# Tuning a minibinder against a phenylalanine–tRNA ligase domain

The target is the tRNA-binding domain of the phenylalanine–tRNA ligase beta subunit from Bdellovibrio bacteriovorus.

Target sequence: AKDFNHVVIGHILEKDKHPNADKLSLCRVSTGEGVVHQIVCGAQNHKAGDRVIVALPGAVLPGNFAIKKSAVRGVDSAGMLCSLKELGLATESEGIAILPADAPVGKAYA

Starting binder: MSLRERYYEALDRYLDDDSENPREELRELFRLMSRLLSSEQMRFAKSIIESDPDTHINIFLQARANFDAEDEEEENQ

Predicted structure:
Amino acid sequence: AKDFNHVVIGHILEKDKHPNADKLSLCRVSTGEGVVHQIVCGAQNHKAGDRVIVALPGAVLPGNFAIKKSAVRGVDSAGMLCSLKELGLATESEGIAILPADAPVGKAYA
Amino acid sequence: MSLRERYYEALDRYLDDDSENPREELRELFRLMSRLLSSEQMRFAKSIIESDPDTHINIFLQARANFDAEDEEEENQ
Repeated sequence: AKDFNHVVIGHILEKDKHPNADKLSLCRVSTGEGVVHQIVCGAQNHKAGDRVIVALPGAVLPGNFAIKKSAVRGVDSAGMLCSLKELGLATESEGIAILPADAPVGKAYA
Repeated sequence: MSLRERYYEALDRYLDDDSENPREELRELFRLMSRLLSSEQMRFAKSIIESDPDTHINIFLQARANFDAEDEEEENQ
């Protein structure tokens, strides 16, 4: 991978419905040190309290697929919550990766 | 209308649950994306979209984010 420090363990603090898009949720995700990111996500398998894998802007996934900041129907998103398949760490996955409850928030993943 | 604008409109339609024909909308969205991404990017995106229906929309959103970032770079030059 071209970017080792932009894929980190996060902790979902809040999950709400996206105010303007039926298929999306709006997550506030801690990556430690008082840093919280707003991330729009279309996966359905996560909830507040979960430890997750966050690809922050600057991450480059397999296939030279860059992660960028965006706005989705007027709501800012500062990254992507990842499945293991998207990270190249599994051949199959269902939804985004949900890590053990003791996963170290802020630590680089893989 | 540009190819990128057609992609934005197709994605916009796909974000809501009110479609009478969501399978055709998904096919059109996928088709438009395939014309905008490189072959390497598309192989990755296709593998995710075909095997993981819970995260496929995130791939479409990130493709859009990449296109938006390119537009911002052009404006700042």

All structures and binding effects below come from computation, not from experiment.

## Step 1: D54S/I57H

D54S/I57H in the binding region is predicted to disfavor binding. S54 gains a hydrogen bond to the target's G95 backbone, and H57 keeps isoleucine's neighbors, target K23, L24 and G42. However, binder L15 loses its backbone hydrogen bonds to target D22 and K23. The polar histidine may suit the L24 surface less well than isoleucine does.

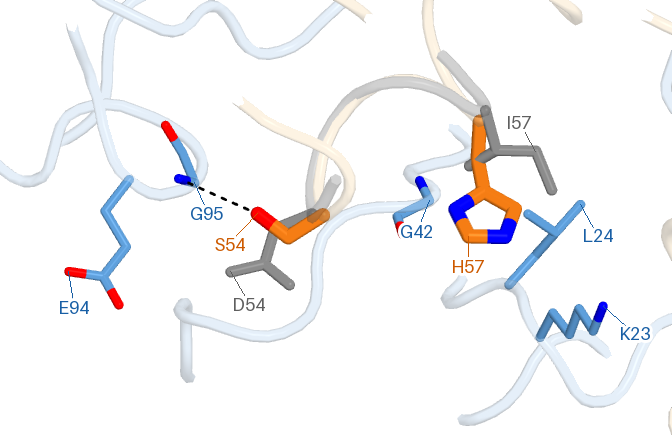
D54S/I57H near target K23, L24, G42 and G95, with old side chains gray, new ones orange and target residues blue. Only one of the repeated predictions is pictured each time, with dashes for its possible hydrogen bonds; the text follows the consensus of the predictions, so the two can differ.

## Step 2: D17A/Q41T/F44Y/D54S

For the D17A/Q41T/F44Y/D54S variant, we'd expect stronger binding than the starting design's. Y44 keeps its ring against target P62, F65 and E86, and adds a hydrogen bond to the E86 backbone. T41 and S54 bond to the target backbone at G63 and G95, respectively. D17A gives up a salt bridge to target K23 but removes a negative charge beside target D22. No single substitution can take the credit, and all four enter the parent sequence.

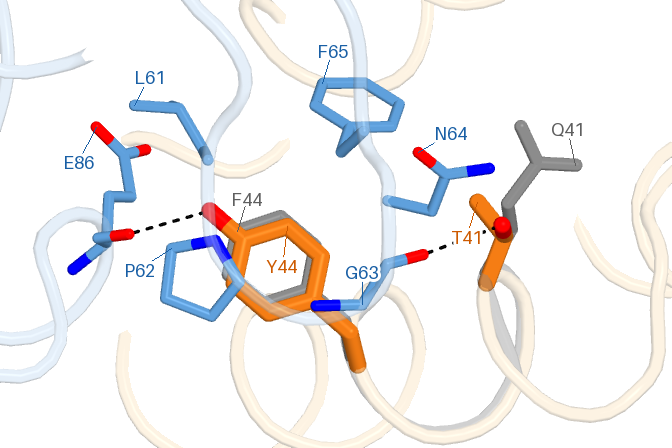
Q41T and F44Y beside target P62, G63, F65 and E86.

## Step 3: D12S/L15D

Carrying D12S/L15D, the design is probably a much weaker binder than the parent sequence. S12 drops the salt bridge and hydrogen bond to target R73. D15 forms its own bridge to that arginine but leaves target L24, so moving the charge apparently costs useful hydrophobic contact.

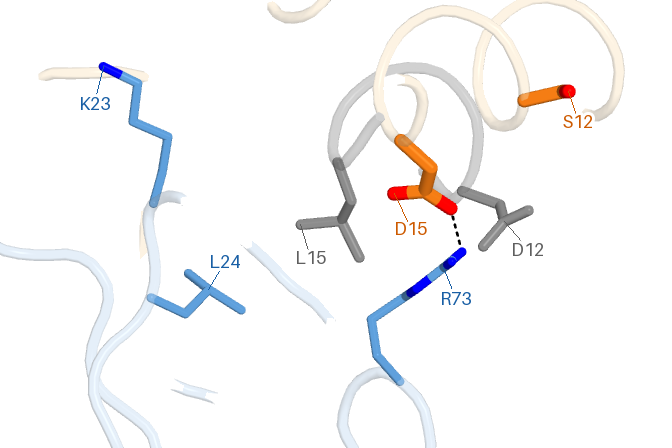
D12S/L15D near target K23, L24 and R73.

## Step 4: L15W/E40R/Y44I/A63V

Predicted consequence of L15W/E40R/Y44I/A63V: greatly weakened binding. W15 extends to target A21 and V72, and V63 reaches target F65. But R40 loses target G63, while I44 loses target F65 and E86, including the tyrosine's hydrogen bond. Removing that ring is a plausible cause, though it isn't isolated here.

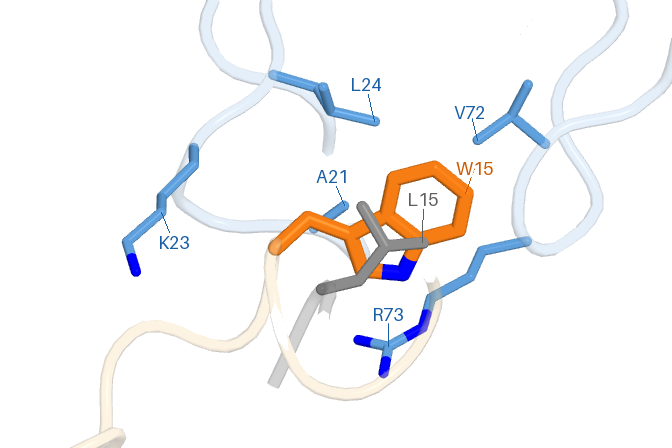
L15W among target A21, L24, V72 and R73.

## Step 5: L15Y/D16E

L15Y/D16E is predicted to strongly disfavor binding. Y15 adds target A21 and V72 to leucine's contacts, and E16 retains the salt bridge to target R73. Farther away, binder D52 and T55 lose hydrogen bonds to target S93 and E86. The local contacts don't explain the drop, but a bulky ring might shift how the binder sits.

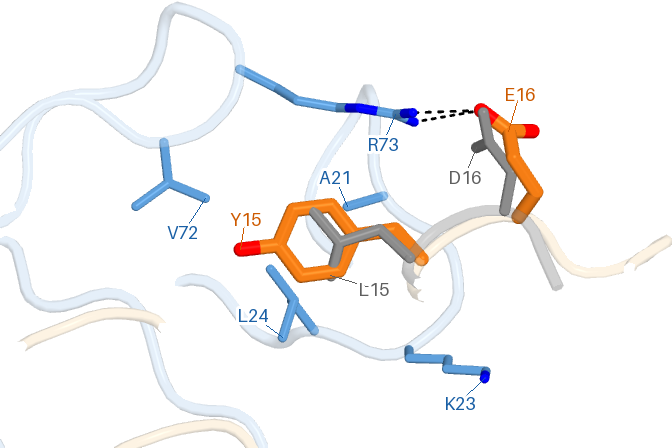
L15Y/D16E beside target A21, L24, V72 and R73.

## Step 6: D12Q/L15E

With D12Q/L15E, we'd expect weaker binding than the parent sequence's. Q12 touches target R73 without aspartate's salt bridge, and E15 takes over the charge pairing while losing target L24. As in step 3, an acid at binder position 15 seems a poor replacement for the original acid and leucine together.

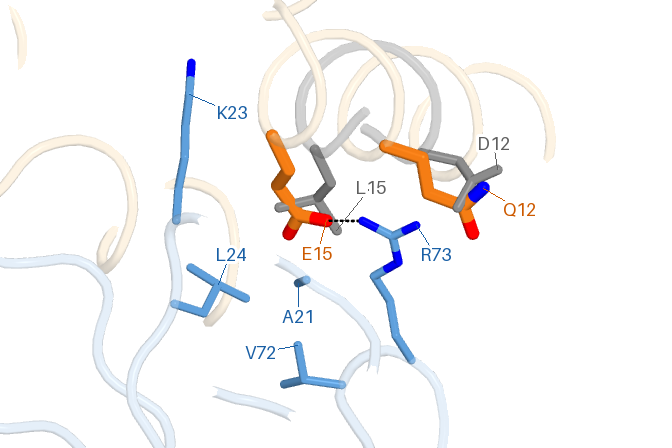
D12Q/L15E near target L24 and R73.

## Step 7: N58L/N66F

With N58L/N66F, the design probably binds far more weakly than the parent sequence. The asparagines hydrogen-bond to the target backbone, N58 at G42 and N66 at A66. L58 instead leans on target C41 and M80, and F66 on target F65. Hydrophobic side chains likely leave those backbone groups without partners.

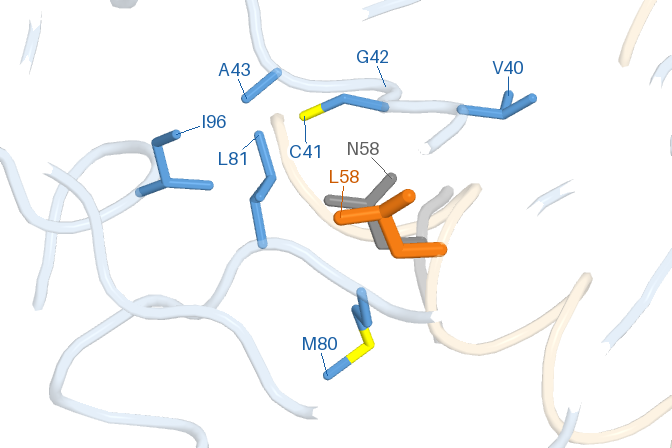
N58L beside target C41, G42 and M80.

## Step 8: N58D/Q62P

Expected consequence of N58D/Q62P: sharply weakened binding. D58 preserves the hydrogen bond to target G42. P62, however, loses glutamine's contact with target I67 and its bond to the target's K68 backbone. Proline also tends to distort helices, making it the likelier culprit here in the binder's fourth helix.

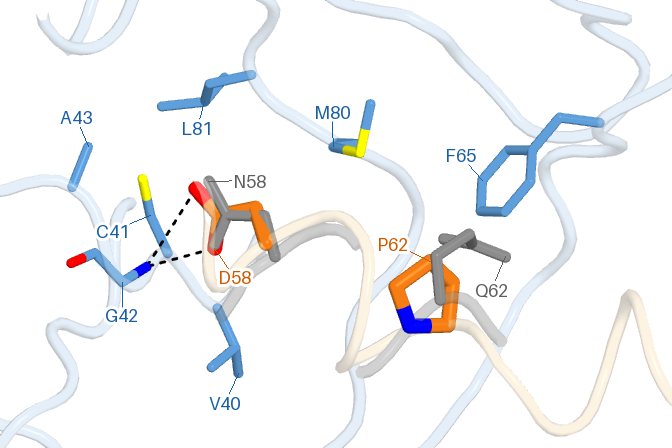
N58D/Q62P near target C41, G42, F65 and M80.

## Step 9: L15I/I48A

L15I/I48A disfavors binding in the model. I15 keeps target R73 but loses L24, and A48 hardly reaches target K85 and E86, which I48 rested against. Both changes reduce nonpolar contact, so either could be responsible.

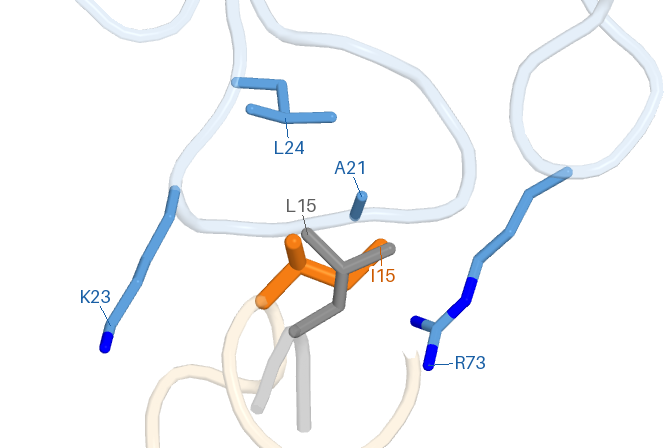
L15I near target L24 and R73.

## Step 10: Y14E/E40Y/I48R/I59A

For the Y14E/E40Y/I48R/I59A variant, we'd expect binding far below the parent sequence's. E14 and R48 form salt bridges to target K23 and E86, respectively, and Y40 hydrogen-bonds to target N64. Meanwhile, A59 largely vacates isoleucine's place against target F65 and E86, and binder Y44 loses its bond to E86. The new polar contacts apparently cannot make up for the lost packing.

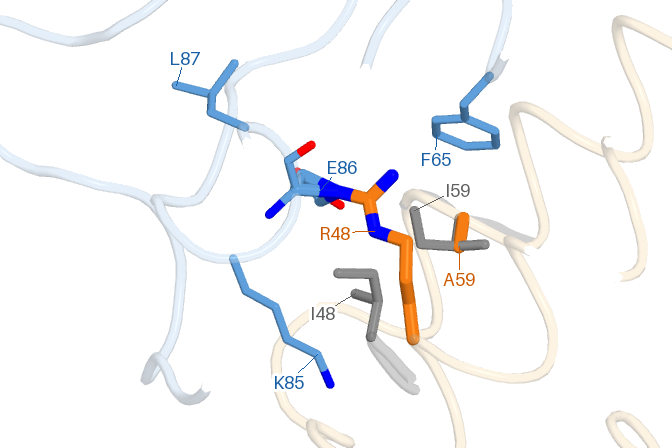
I48R and I59A near target F65, K85 and E86.

## Step 11: Y14D/Y44N

Carrying Y14D/Y44N, the design is probably a far weaker binder than the parent sequence. D14 gains a salt bridge to target K23. N44 bonds to the target backbone at G63 and N64, but abandons target P62 and E86. Together with step 4, this suggests that binder position 44 needs a ring large enough to span that surface.

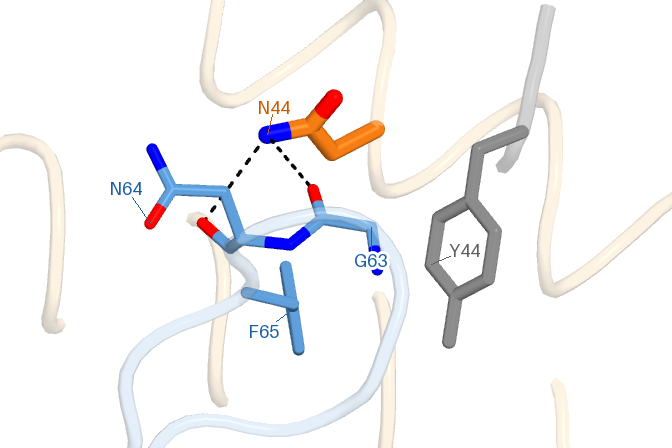
Y44N near target G63, N64 and F65, with the old binder laid onto the new pose.

## Step 12: T55R/N58D

Predicted consequence of T55R/N58D: strengthened binding. Arginine replaces threonine's hydrogen bond to target E86 with a salt bridge, and it is long enough to touch target I96 and bond to the L81 backbone. D58 bonds to the target backbone at A43 as well as G42, plausibly because a carboxylate accepts hydrogen bonds well from loop amides. Both substitutions join the parent sequence, and D58's part here further implicates proline in step 8.

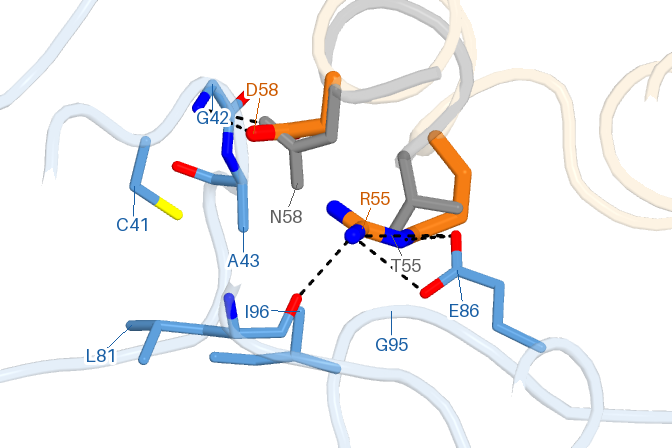
T55R/N58D among target G42, A43, L81, E86 and I96.

## Step 13: Y8F/L15I

Y8F/L15I has a roughly neutral predicted influence on binding. Binder position 8 makes no lasting target contact with either ring. This time I15 holds target L24 and also reaches A21 and R73. Isoleucine thus looks tolerable, hinting that I48A drove the loss in step 9, although the backgrounds differ. The parent sequence stays unchanged.

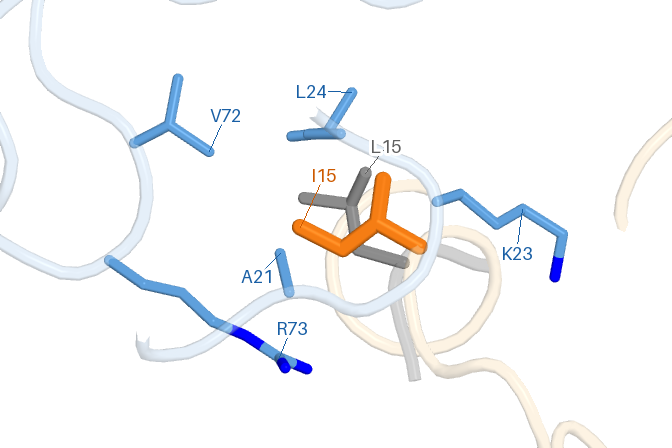
L15I beside target A21, L24 and R73.

## Step 14: S51D/D58M/N66L/A69Y

For S51D/D58M/N66L/A69Y, we'd expect weaker binding than the parent sequence's. D51 trades serine's hydrogen bond to target K85 for one to the S93 backbone, and sits near the like-charged target E92. Y69 merely keeps target K68 as a neighbor. M58 spreads onto target V40, C41 and M80, but both it and L66 forfeit hydrogen bonds to the target backbone, echoing step 7.

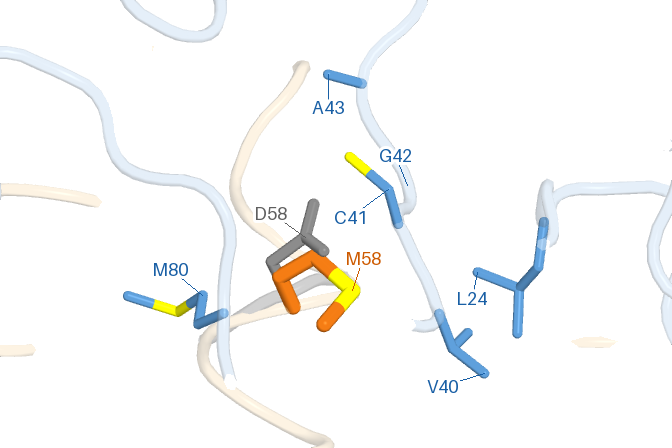
D58M near target V40, C41, G42 and M80.

## Step 15: L15W/R55S

Carrying L15W/R55S, the design probably binds much less tightly than the parent sequence. W15 keeps target L24 and adds K23. S55 only grazes target G95, losing the salt bridge to E86 and the contacts with L81 and I96. That is the obvious suspect, though every variant with an aromatic residue at binder position 15 also fares badly.

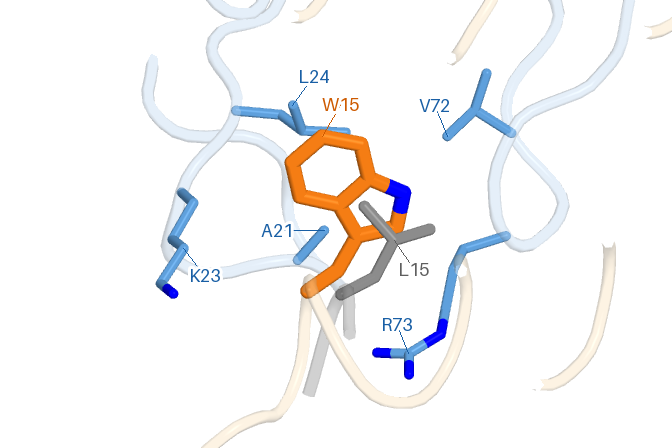
L15W near target K23, L24 and R73.

## Step 16: Y44F/D58N

Modeled consequence of Y44F/D58N: weakened binding. Both positions revert to their starting residues. F44 keeps the ring contacts but has no hydroxyl for the target's E86 backbone. N58 still bonds to target G42, but swaps A43 for L81. The result supports keeping Y44 and D58 without separating their contributions.

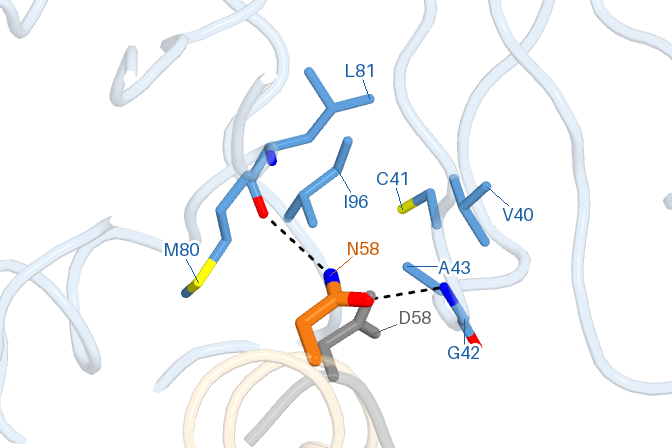
D58N near target G42, A43, M80 and L81.

## Step 17: Y14F/A63V

Y14F/A63V is predicted to favor binding. V63 settles against target F65, which alanine scarcely reached. F14 withdraws from target K23, while binder A17 regains a hydrogen bond to that lysine and binder L15 regains target R73. Better coverage of F65 is a reasonable explanation, though neither substitution is tried alone. Both are kept.

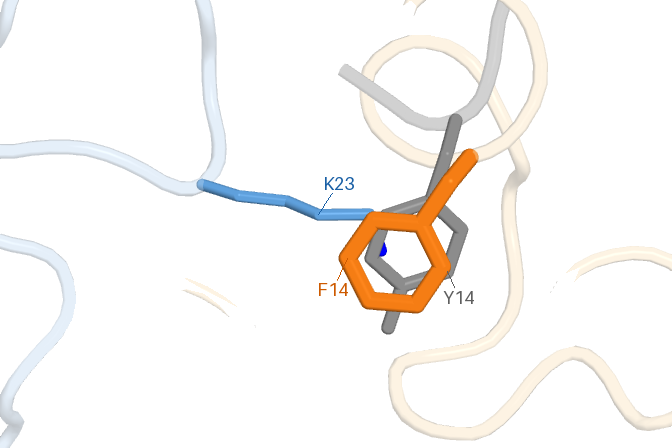
Y14F near target K23.

## The best design and what the target wants

The step 17 design is the best overall. It carries Y14F/D17A/Q41T/F44Y/D54S/T55R/N58D/A63V, has a confidently modeled interface, and is predicted to bind far better than the starting design.

Final binder: MSLRERYYEALDRFLDADSENPREELRELFRLMSRLLSSETMRYAKSIIESDPSRHIDIFLQVRANFDAEDEEEENQ

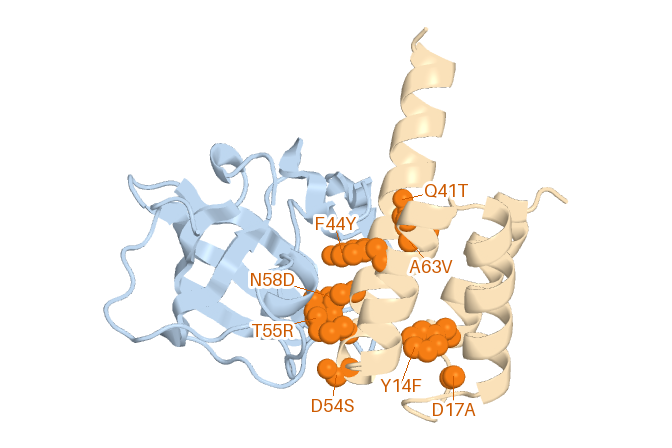
The final complex, with the target pale blue, the binder pale orange and side chains that differ from the start as orange spheres.

The predictions favor nonpolar cover for target F65, supplied by a ring at binder position 44, preferably tyrosine, and by branched side chains at 59 and 63. They favor a long, positive side chain at binder 55 for target E86, with binder I48 and S51 alongside target K85.

Where the target exposes its backbone, the predictions favor polar partners: binder D58 for target G42 and A43, binder Q62 for target K68, and binder N66 for target A66. At the other end of the site, they favor acids at binder 12 and 16 for target R73, and medium-sized aliphatic residues at binder 15, 57 and 61 around target L24.

On the same evidence, avoid acids or aromatics at binder 15, hydrophobic residues at 58 and 66, proline at 62, and truncation at 44, 48, 55 or 59. These substitutions all come in combinations, so individual preferences remain inferences. Repeatedly, though, extra contacts fail to improve predicted binding when they come at the expense of existing packing or backbone hydrogen bonds.